The binder covers a mostly helical surface of a DUF732 domain-containing protein from Mycobacteriaceae, together with loops at its edges. The binder is a nanobody (VHH) of 119 residues, numbered sequentially rather than by an antibody scheme. All structures here are predictions, and every outcome is calculated from them, not measured.

Target sequence: MKRLIAGSALALAACGMTAGTANAEPAGSSTQDTTFFRLLTTPDDDGFFITVTNPSLLRTQGLAVCQRMDNGMDGLDAVYGMMADGPYPWDTANSISSAAVVAYCPEHLQD

Starting nanobody: QVQLVESGGGLVQAGGSLRLSCAASGSIRITIMSGWYRQAPGKQRELVATINILGITNYADSVKGRFTISRDNAKNTVYLQMNSLKPEDTAVYYCRHLPFEDGEIVSYWGQGTQVTVSS

Predicted starting complex, target first:
């Protein structure tokens, strides 16, 4: 299927957990971001991977997957939402959504 | 170090059913995809069914509607329910786990279990 090319990477180091509990920022630590982009850019057995040209946008879209599932969507519905966000073809949306759940919301791996 | 142990294979008559299990021994925390593959003598190994981390499944056309893949994440075990078996399903069945470890996708294969479907 299709691969999606998205933005250039600019690294940042958001150190430590913030103290502010009143504003629970989206769960996007630098470790979680590293896991997310490694999953997307590591070729699978068919050689499929995603070239990231807009990491800030893609990170935001990945976190939206977790928000959808927090709101009660299942994995299939989250993939359909990702398809609309890009828009992305199915294989790309499935890969981004899978990586997002692994990196940002692994609690949803158990349904 | 992870070992995959398949079970549930055997001899069955056409029209029968088998349930294959594949349990991971060792520490696997996140599995991106698990699957079943099969290889008949003189043929290439072919995909039978996969289930990804989101629970989305994929099946070879030859088994759709007859086989069902499922997974128990608490046990790190993947299953293949095989119904309406045909002699053409005779093969060695291999399970596969594709975990994500330390920034890499690592592929583990089982030793294989024989499924023989007699007419």
């Amino acid at each position: 299927m299709k691969r999606l090319i998205a933005g250039s990477a600019l690294a940042l180091a958001a150190c430590g957990m913030t103290a502010g509990t009143a504003n629970a920022e989206p769960a996007g630590s630098s470790t979680q971001d590293t896991t997310f982009f490694r999953l997307l850019t590591t070729p699978d057995d068919d050689g499929f991977f995603i070239t990231v040209t807009n990491p800030s946008l893609l990170r935001t879209q990945g976190l939206a997957v977790c928000q959808r599932m927090d709101n009660g969507m299942d994995g299939l519905d989250a993939v359909y939402g990702m398809m609309a966000d890009g828009p992305y073809p199915w294989d790309t949306a499935n890969s981004i959504s899978s990586a997002a759940v692994v990196a940002y919301c692994p609690e949803h791996l158990q349904d | 170090q992870v070992q995959l142990v398949e079970s549930g294979g055997g001899l069955v008559q056409a029209g029968g059913s088998l349930r294959l299990s594949c349990a991971a021994s060792g520490s696997i925390r996140i599995t991106i995809m698990s699957g079943w593959y099969r290889q008949a003598p003189g043929k290439q190994r072919e995909l039978v069914a996969t289930i990804n981390i989101l629970g989305i499944t994929n099946y070879a056309d030859s088994v759709k509607g007859r086989f069902t893949i499922s997974r128990d994440n608490a046990k790190n075990t993947v299953y293949l329910q095989m119904n309406s078996l045909k002699p053409e399903d005779t093969a060695v069945y291999y399970c596969r786990h594709l975990p994500f470890e330390d920034g890499e996708i690592v592929s583990y294969w089982g030793q294989g279990t024989q499924v023989t479907v007699s007419s």

On the target, the helices contribute T35, R38, L39, G75, L76, V79, W90, N94, S97, S98, V101 and V102, and the loops contribute T42, P43, D44, D45, L109 and D111. Every swap is in the binder, and each variant is built on the best design so far and compared with it.

## Variant 1: R96->L and F100->L

Both swaps are in CDR3. The starting design cannot be placed reliably on the target, so neither old residue has known partners. The modelled interaction gets weaker. The variant's placement is just as uncertain, leaving no contacts to explain the result.

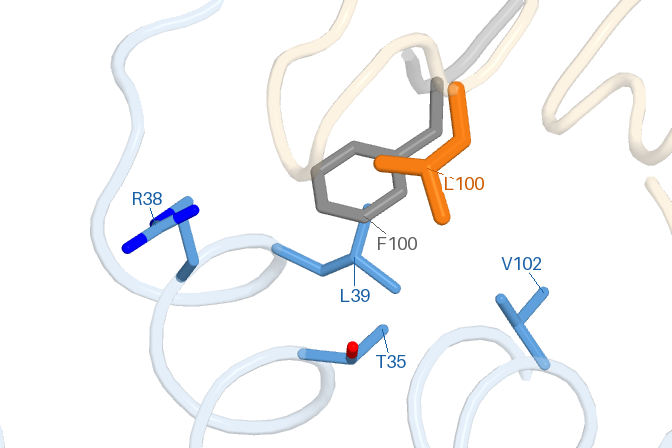
F100->L is shown with target T35, R38, L39 and V102; in all close-ups the old side chain is gray, the new one orange and target residues blue. Only one of the repeated predictions is pictured each time, with dashes for its possible hydrogen bonds; the text follows the consensus of the predictions, so the two can differ.

## Variant 2: N52->Q and L54->Q

Glutamine replaces two CDR2 residues whose contacts are undefined. This pair also weakens the modelled interaction. The binder still has no dependable position, so the cause is unknown.

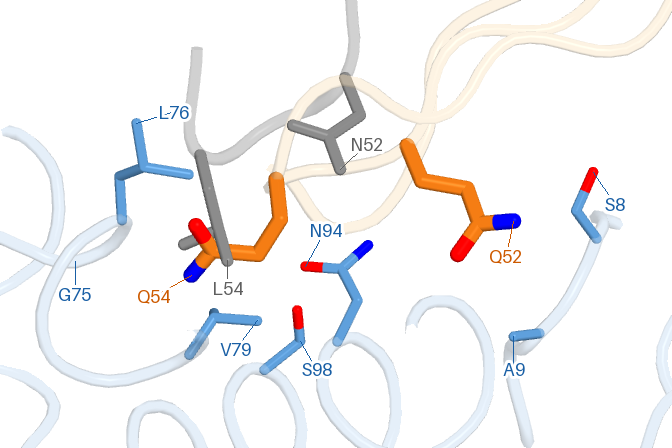
L54->Q and N52->Q are drawn with target residues including G75, L76, V79, N94 and S98.

## Variant 3: I53->Q and R96->L

CDR2 gains a polar side chain and CDR3 loses a charge, at positions with no established partners. The result is a weaker modelled interaction, again without a trustworthy structure to interpret.

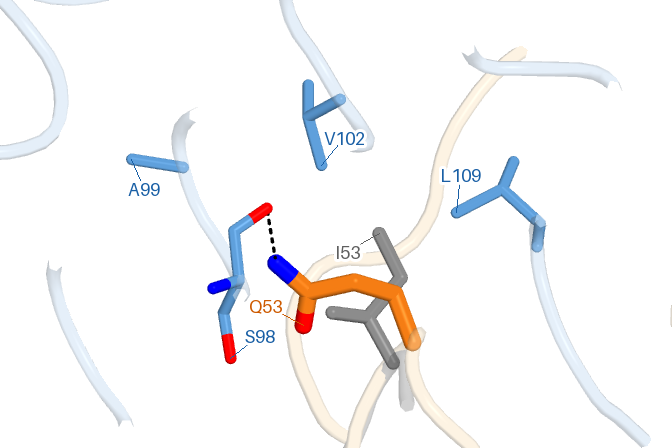
I53->Q appears beside target S98, A99, V102 and L109.

## Variant 4: F100->L and D102->G

These swaps remove an aromatic ring and an acidic side chain from CDR3, neither with assignable contacts. The modelled interaction weakens. Docking remains unresolved, and the starting design stays the best so far.

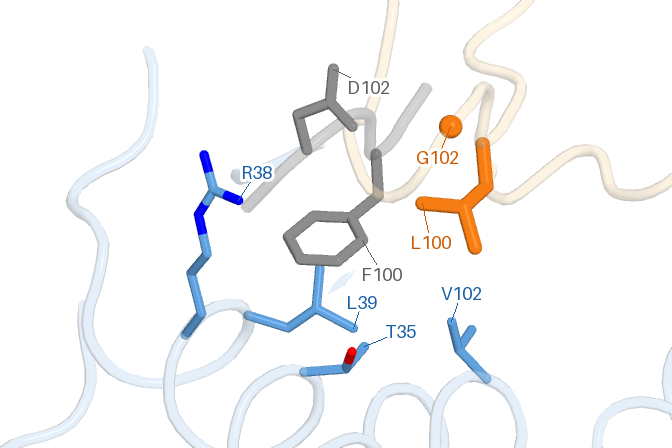
F100->L and D102->G are shown with target T35, R38, L39 and V102.

## Variant 5: I53->V and N58->D

In CDR2, an isoleucine loses one carbon and an asparagine becomes acidic. Neither has known partners beforehand. The modelled interaction gets much stronger, and both swaps are carried forward.

The binder now takes a definite position. Its V53 nestles against target S98, V102 and L109, while its D58 only grazes target M1. A compact hydrophobic side chain plausibly suits the spot at 53, although the two swaps are not tested apart.

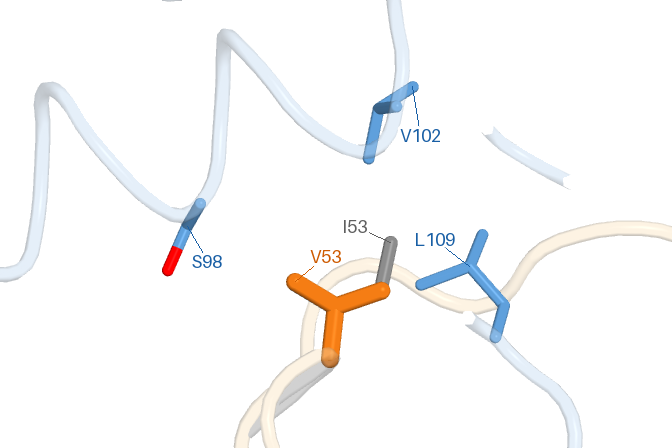
I53->V is drawn among target S98, V102 and L109.

## Variant 6: L98->R and I105->V

In CDR3, L98 has no lasting contact with the target, and I105 rests against target L39. Together the swaps strengthen the modelled interaction, making this the best design so far.

The binder's V105 lies against target T42, and its R98 brushes target P43, D44 and D45. A positive charge near this acidic loop may help even without close contact, but the valine could equally contribute.

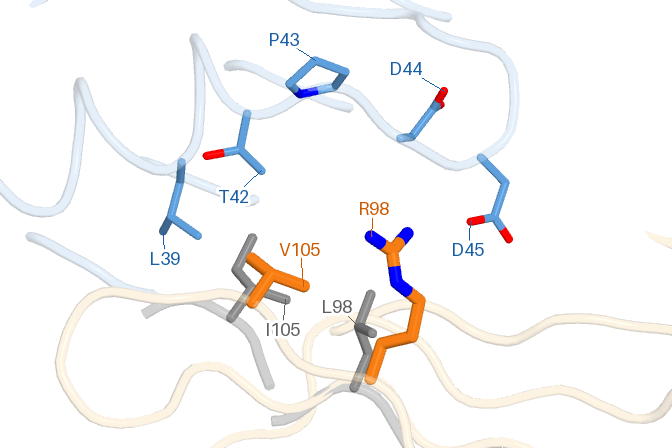
I105->V and L98->R appear with target L39, T42, P43, D44 and D45.

## Variant 7: L54->V and I56->L

In CDR2, L54 sits against target G75, S97, S98 and V101, and I56 against target V79 and W90. The modelled interaction comes out weaker.

V54 keeps target G75 and V101 and picks up V79, but loses both serines. L56 adds target L76 and N94, and CDR3 gains contacts with target D44, D45 and V102. These additions bring no net benefit, perhaps because valine fills the space at 54 less well than leucine.

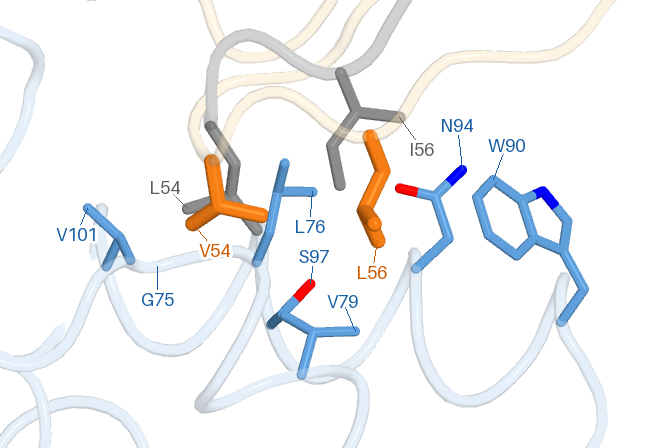
L54->V and I56->L are shown with target G75, L76, V79, W90, N94, S97 and V101.

## Variant 8: L54->N and G103->I

The first swap makes a polar residue of the CDR2 leucine lying against target G75, S97, S98 and V101. The second puts a branched side chain on the CDR3 glycine whose backbone hydrogen-bonds to target R38. The modelled interaction gets much weaker.

The binder can no longer be placed reliably. Asparagine may be too polar for the leucine's site, or isoleucine may prevent the backbone shape that glycine allows.

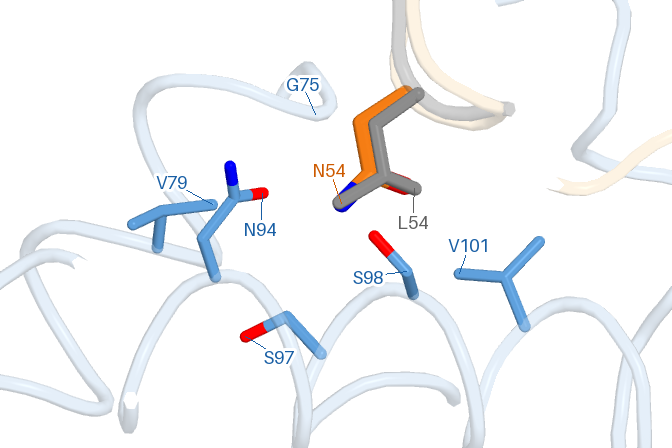
L54->N is drawn with target G75, V79, N94, S97, S98 and V101.

## Variant 9: I30->W and F100->V

I30 in CDR1 touches target V102 and L109, while F100 in CDR3 covers target T35, R38 and L39. A weaker modelled interaction follows.

The binder shifts, with W30 against target P106 and L109 and V100 against target L39 and V102. Its I32 gains target S98, and its V105 moves from target T42 to L39. The bulky tryptophan may be pushing it out of position.

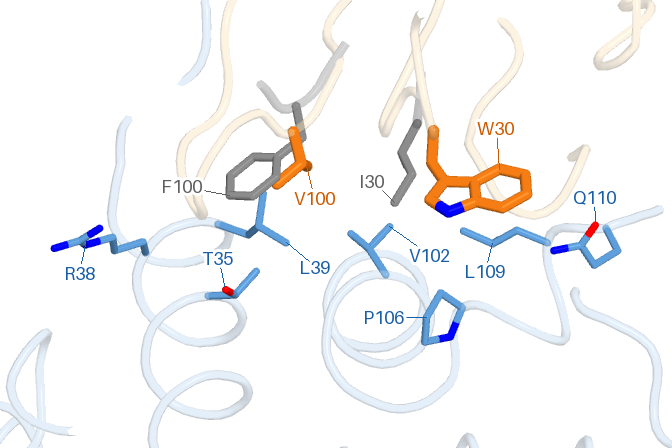
F100->V and I30->W appear with target residues including T35, R38, L39, V102, P106 and L109.

## Variant 10: N52->H and R98->I

N52 in CDR2 hydrogen-bonds to target N94, and R98 in CDR3 skims target P43, D44 and D45. The modelled interaction weakens sharply.

No dependable placement remains. A histidine ring may not fit where the small amide makes its bond, and isoleucine removes a positive charge beside the acidic loop. Either could be responsible.

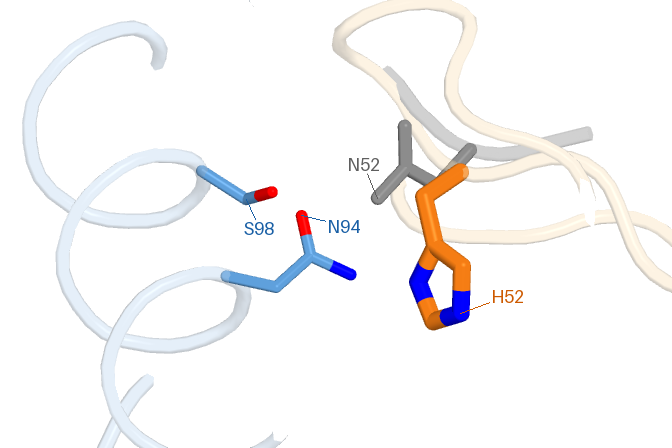
N52->H is shown beside target N94 and S98.

## Variant 11: I32->V and F100->L

I32 in CDR1 contacts target L39 and V102, and F100 in CDR3 contacts target T35, R38 and L39. With both side chains reduced, the modelled interaction gets weaker.

V32 only brushes target L39, L100 makes glancing contact with target T35, L39 and V102, and the binder's V105 leaves target T42. Looser packing around target L39 is a likely cause in this design.

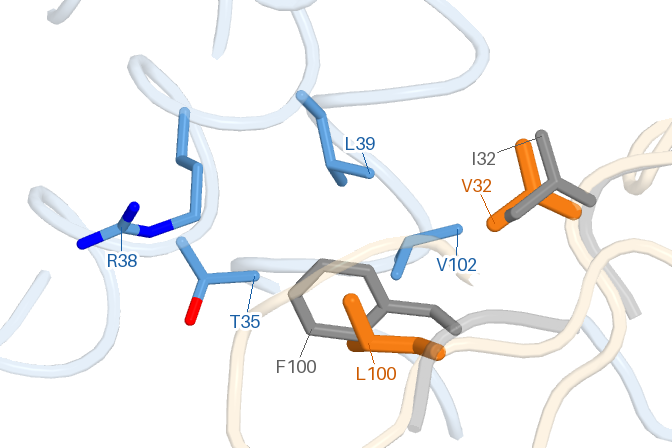
F100->L and I32->V are drawn with target T35, R38, L39 and V102.

## Variant 12: V53->L and F100->Y

Both swaps add bulk: in CDR2, where V53 meets target S98, V102 and L109, and in CDR3, where F100 meets target T35, R38 and L39. The modelled interaction is far weaker.

L53 trades target V102 for V101. Y100 hydrogen-bonds to target T35 and trades R38 for V102. The binder's S107 gains a hydrogen bond to target D45, but its I32 loses target V102 and its V105 loses target T42. The new bonds apparently cannot offset a poorer fit, possibly from crowding at 53.

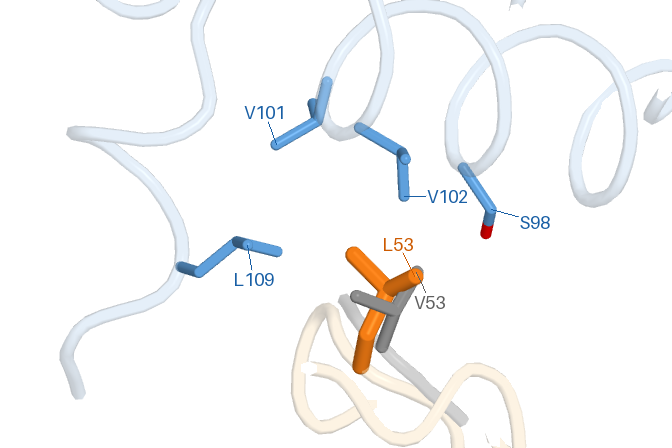
V53->L appears among target S98, V101, V102 and L109.

## Variant 13: I30->N and F100->V

Asparagine replaces the CDR1 isoleucine touching target V102 and L109, and valine replaces the CDR3 ring over target T35, R38 and L39. The modelled interaction is about the same, and the swaps are not kept.

N30 just grazes the old partners, V100 retains only target L39, and the binder's I32 loses target V102. In possible compensation, the binder's R29 lies against target L109 and hydrogen-bonds to the backbone of target P106 and L109. Variant 9 differs only at position 30, so asparagine is better tolerated there than tryptophan, at least alongside V100.

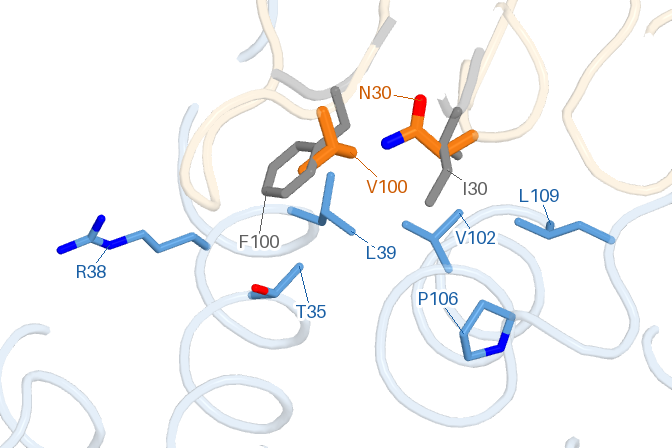
F100->V and I30->N are shown with target T35, R38, L39, V102, P106 and L109.

## Variant 14: R96->H and R98->N

In CDR3, R96 forms a salt bridge with target D45, and R98 lightly contacts target P43, D44 and D45. Replacing both weakens the modelled interaction.

H96 and N98 only brush target D45, and the binder's V105 loses target T42. Shorter, largely uncharged side chains probably complement the acidic loop less well than arginines.

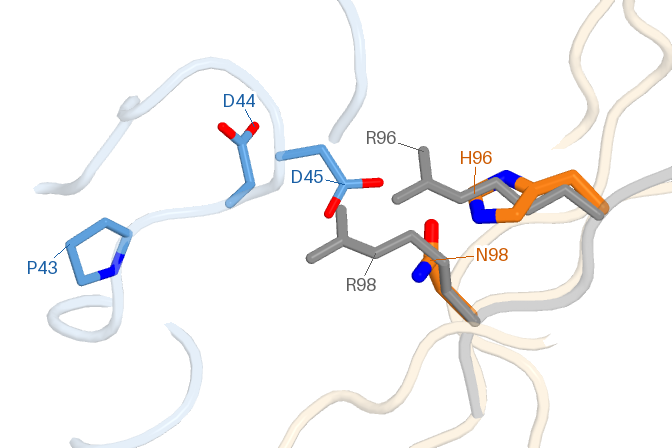
R98->N and R96->H are drawn beside target P43, D44 and D45.

## Variant 15: V53->F and R96->W

Aromatic rings replace the CDR2 valine touching target S98, V102 and L109 and the CDR3 arginine paired with target D45. The modelled interaction becomes much weaker.

The binder's position is once more unresolved. Tryptophan cannot form the salt bridge, and phenylalanine may overfill the site at 53. The latter would fit the results with isoleucine, glutamine and leucine, though none of these is tested alone.

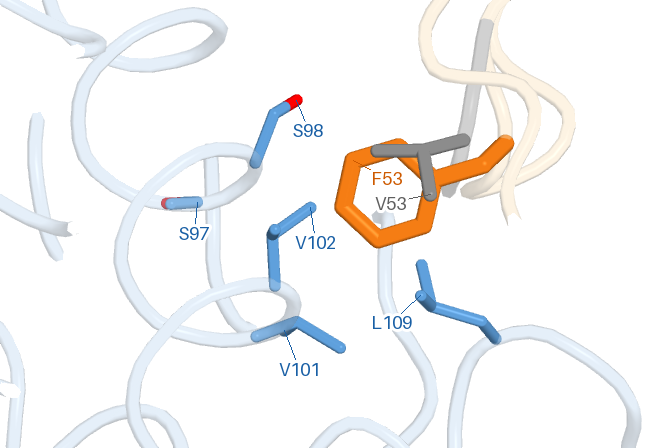
V53->F appears with target S97, S98, V101, V102 and L109.

## Variant 16: P99->V and S107->R

Neither of these CDR3 residues has a consistent partner on the target. The modelled interaction gets stronger, and this becomes the best design so far.

R107 forms a salt bridge with target D45 and a hydrogen bond to the backbone of target P43. The binder's R96 and R98 settle against target D45 and D44 respectively, while its I32 loses target V102. Added positive charge at the acidic loop is the likeliest explanation. V99 stays out of contact, but could help by changing the shape of CDR3.

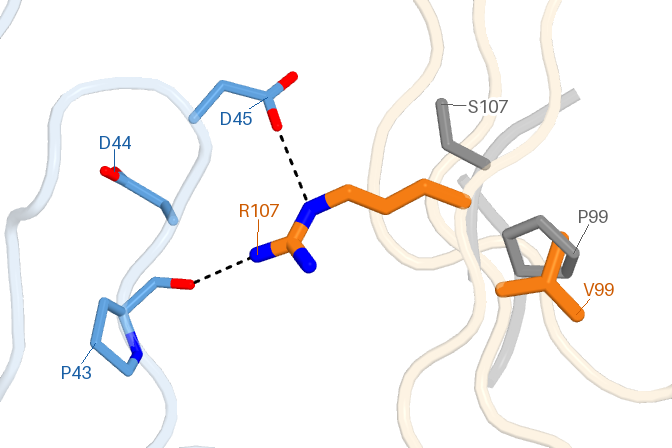
S107->R and P99->V are shown with target P43, D44 and D45.

## Variant 17: I32->V and F100->L

The swaps of variant 11 return on the updated design, where I32 touches target L39 and F100 touches target T35 and L39. This time the modelled interaction hardly changes, and the pair is not adopted.

V32 grazes target L39, L100 keeps target T35, and the binder's I56 loses target L76. Perhaps the extra salt bridge makes this packing less important, or the old residues now have less contact to lose.

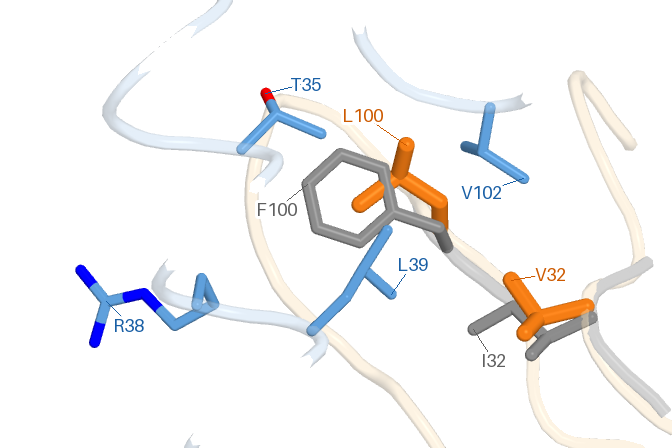
F100->L and I32->V appear with target T35, R38, L39 and V102.

## Variant 18: I32->V and S34->A

Both swaps are in CDR1, where I32 rests on target L39 and S34 makes no persistent contact. The modelled interaction holds roughly steady, so the best design so far is unchanged.

V32 still reaches target L39 and A34 has no partner, though the binder's I56 loses target L76. These conservative swaps seem to preserve the local fit.

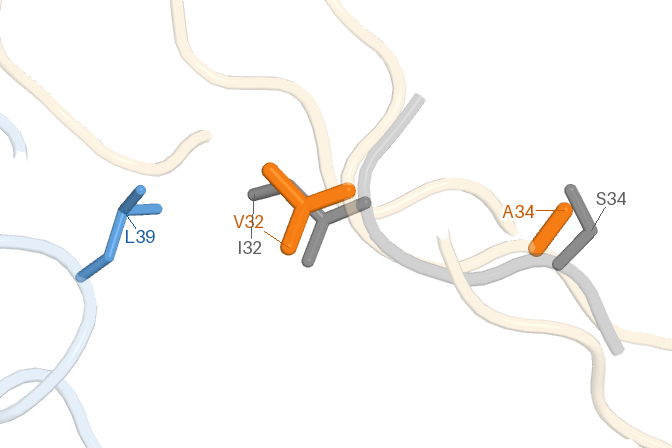
I32->V and S34->A are drawn with target L39.

## Variant 19: R98->H and F100->K

In CDR3, R98 lies against target D44, and F100 against target T35 and L39. The outcome is a much weaker modelled interaction.

H98 hydrogen-bonds to target D45, and the binder's R96 loses its close packing against that residue. K100 touches target T35 and V102 but not L39. The variant probably has charge in the wrong place, taking it from the acidic loop and putting it on a largely hydrophobic patch near target R38.

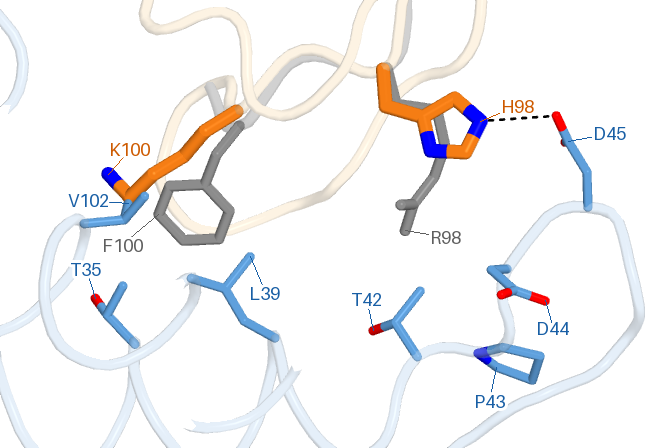
F100->K and R98->H are shown with target T35, L39, T42, P43, D44, D45 and V102.

## The final design

Variant 16 is the best overall, carrying I53->V, N58->D, L98->R, P99->V, I105->V and S107->R. Its modelled interaction is much stronger than the starting design's, and its interface is predicted with confidence.

Final nanobody: QVQLVESGGGLVQAGGSLRLSCAASGSIRITIMSGWYRQAPGKQRELVATINVLGITDYADSVKGRFTISRDNAKNTVYLQMNSLKPEDTAVYYCRHRVFEDGEVVRYWGQGTQVTVSS

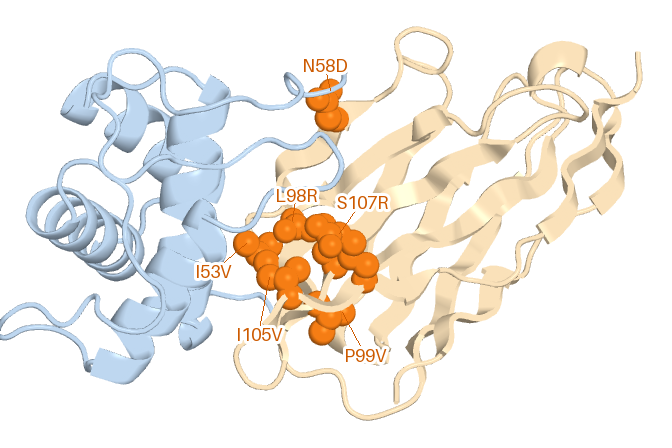
The final complex has the target in pale blue and the binder in pale orange, with side chains that differ from the start as orange spheres.

## What this target wants from a binder

On the helices, the predictions favor closely fitting aliphatic side chains from CDR2: V53 against target S98, V102 and L109, L54 against target G75, S97, S98 and V101, and I56 against target L76, V79 and W90. Beside them, the binder's small, polar N52 hydrogen-bonds to target N94 and S98.

At the acidic loop, they favor arginines from CDR3. R96 and R107 form salt bridges with target D45, which also accepts a hydrogen bond from the binder's framework Y37, and R98 lies against target D44. Nearby, the binder's V105 meets target T42, and its G103 backbone bonds to target R38.

The binder's I30, I32 and F100 add hydrophobic cover over target T35, L39, V102 and L109, and these positions are more forgiving. Asparagine at 30, valine at 32, and valine or leucine at 100 each appear in a variant with little predicted change.

The predictions argue against anything larger than valine at 53, a shorter or polar residue at 54, tryptophan at 30, tyrosine or lysine at 100, and replacing N52, G103 or the arginines facing the acidic loop. Because all swaps come in pairs, these preferences for single positions remain inferences.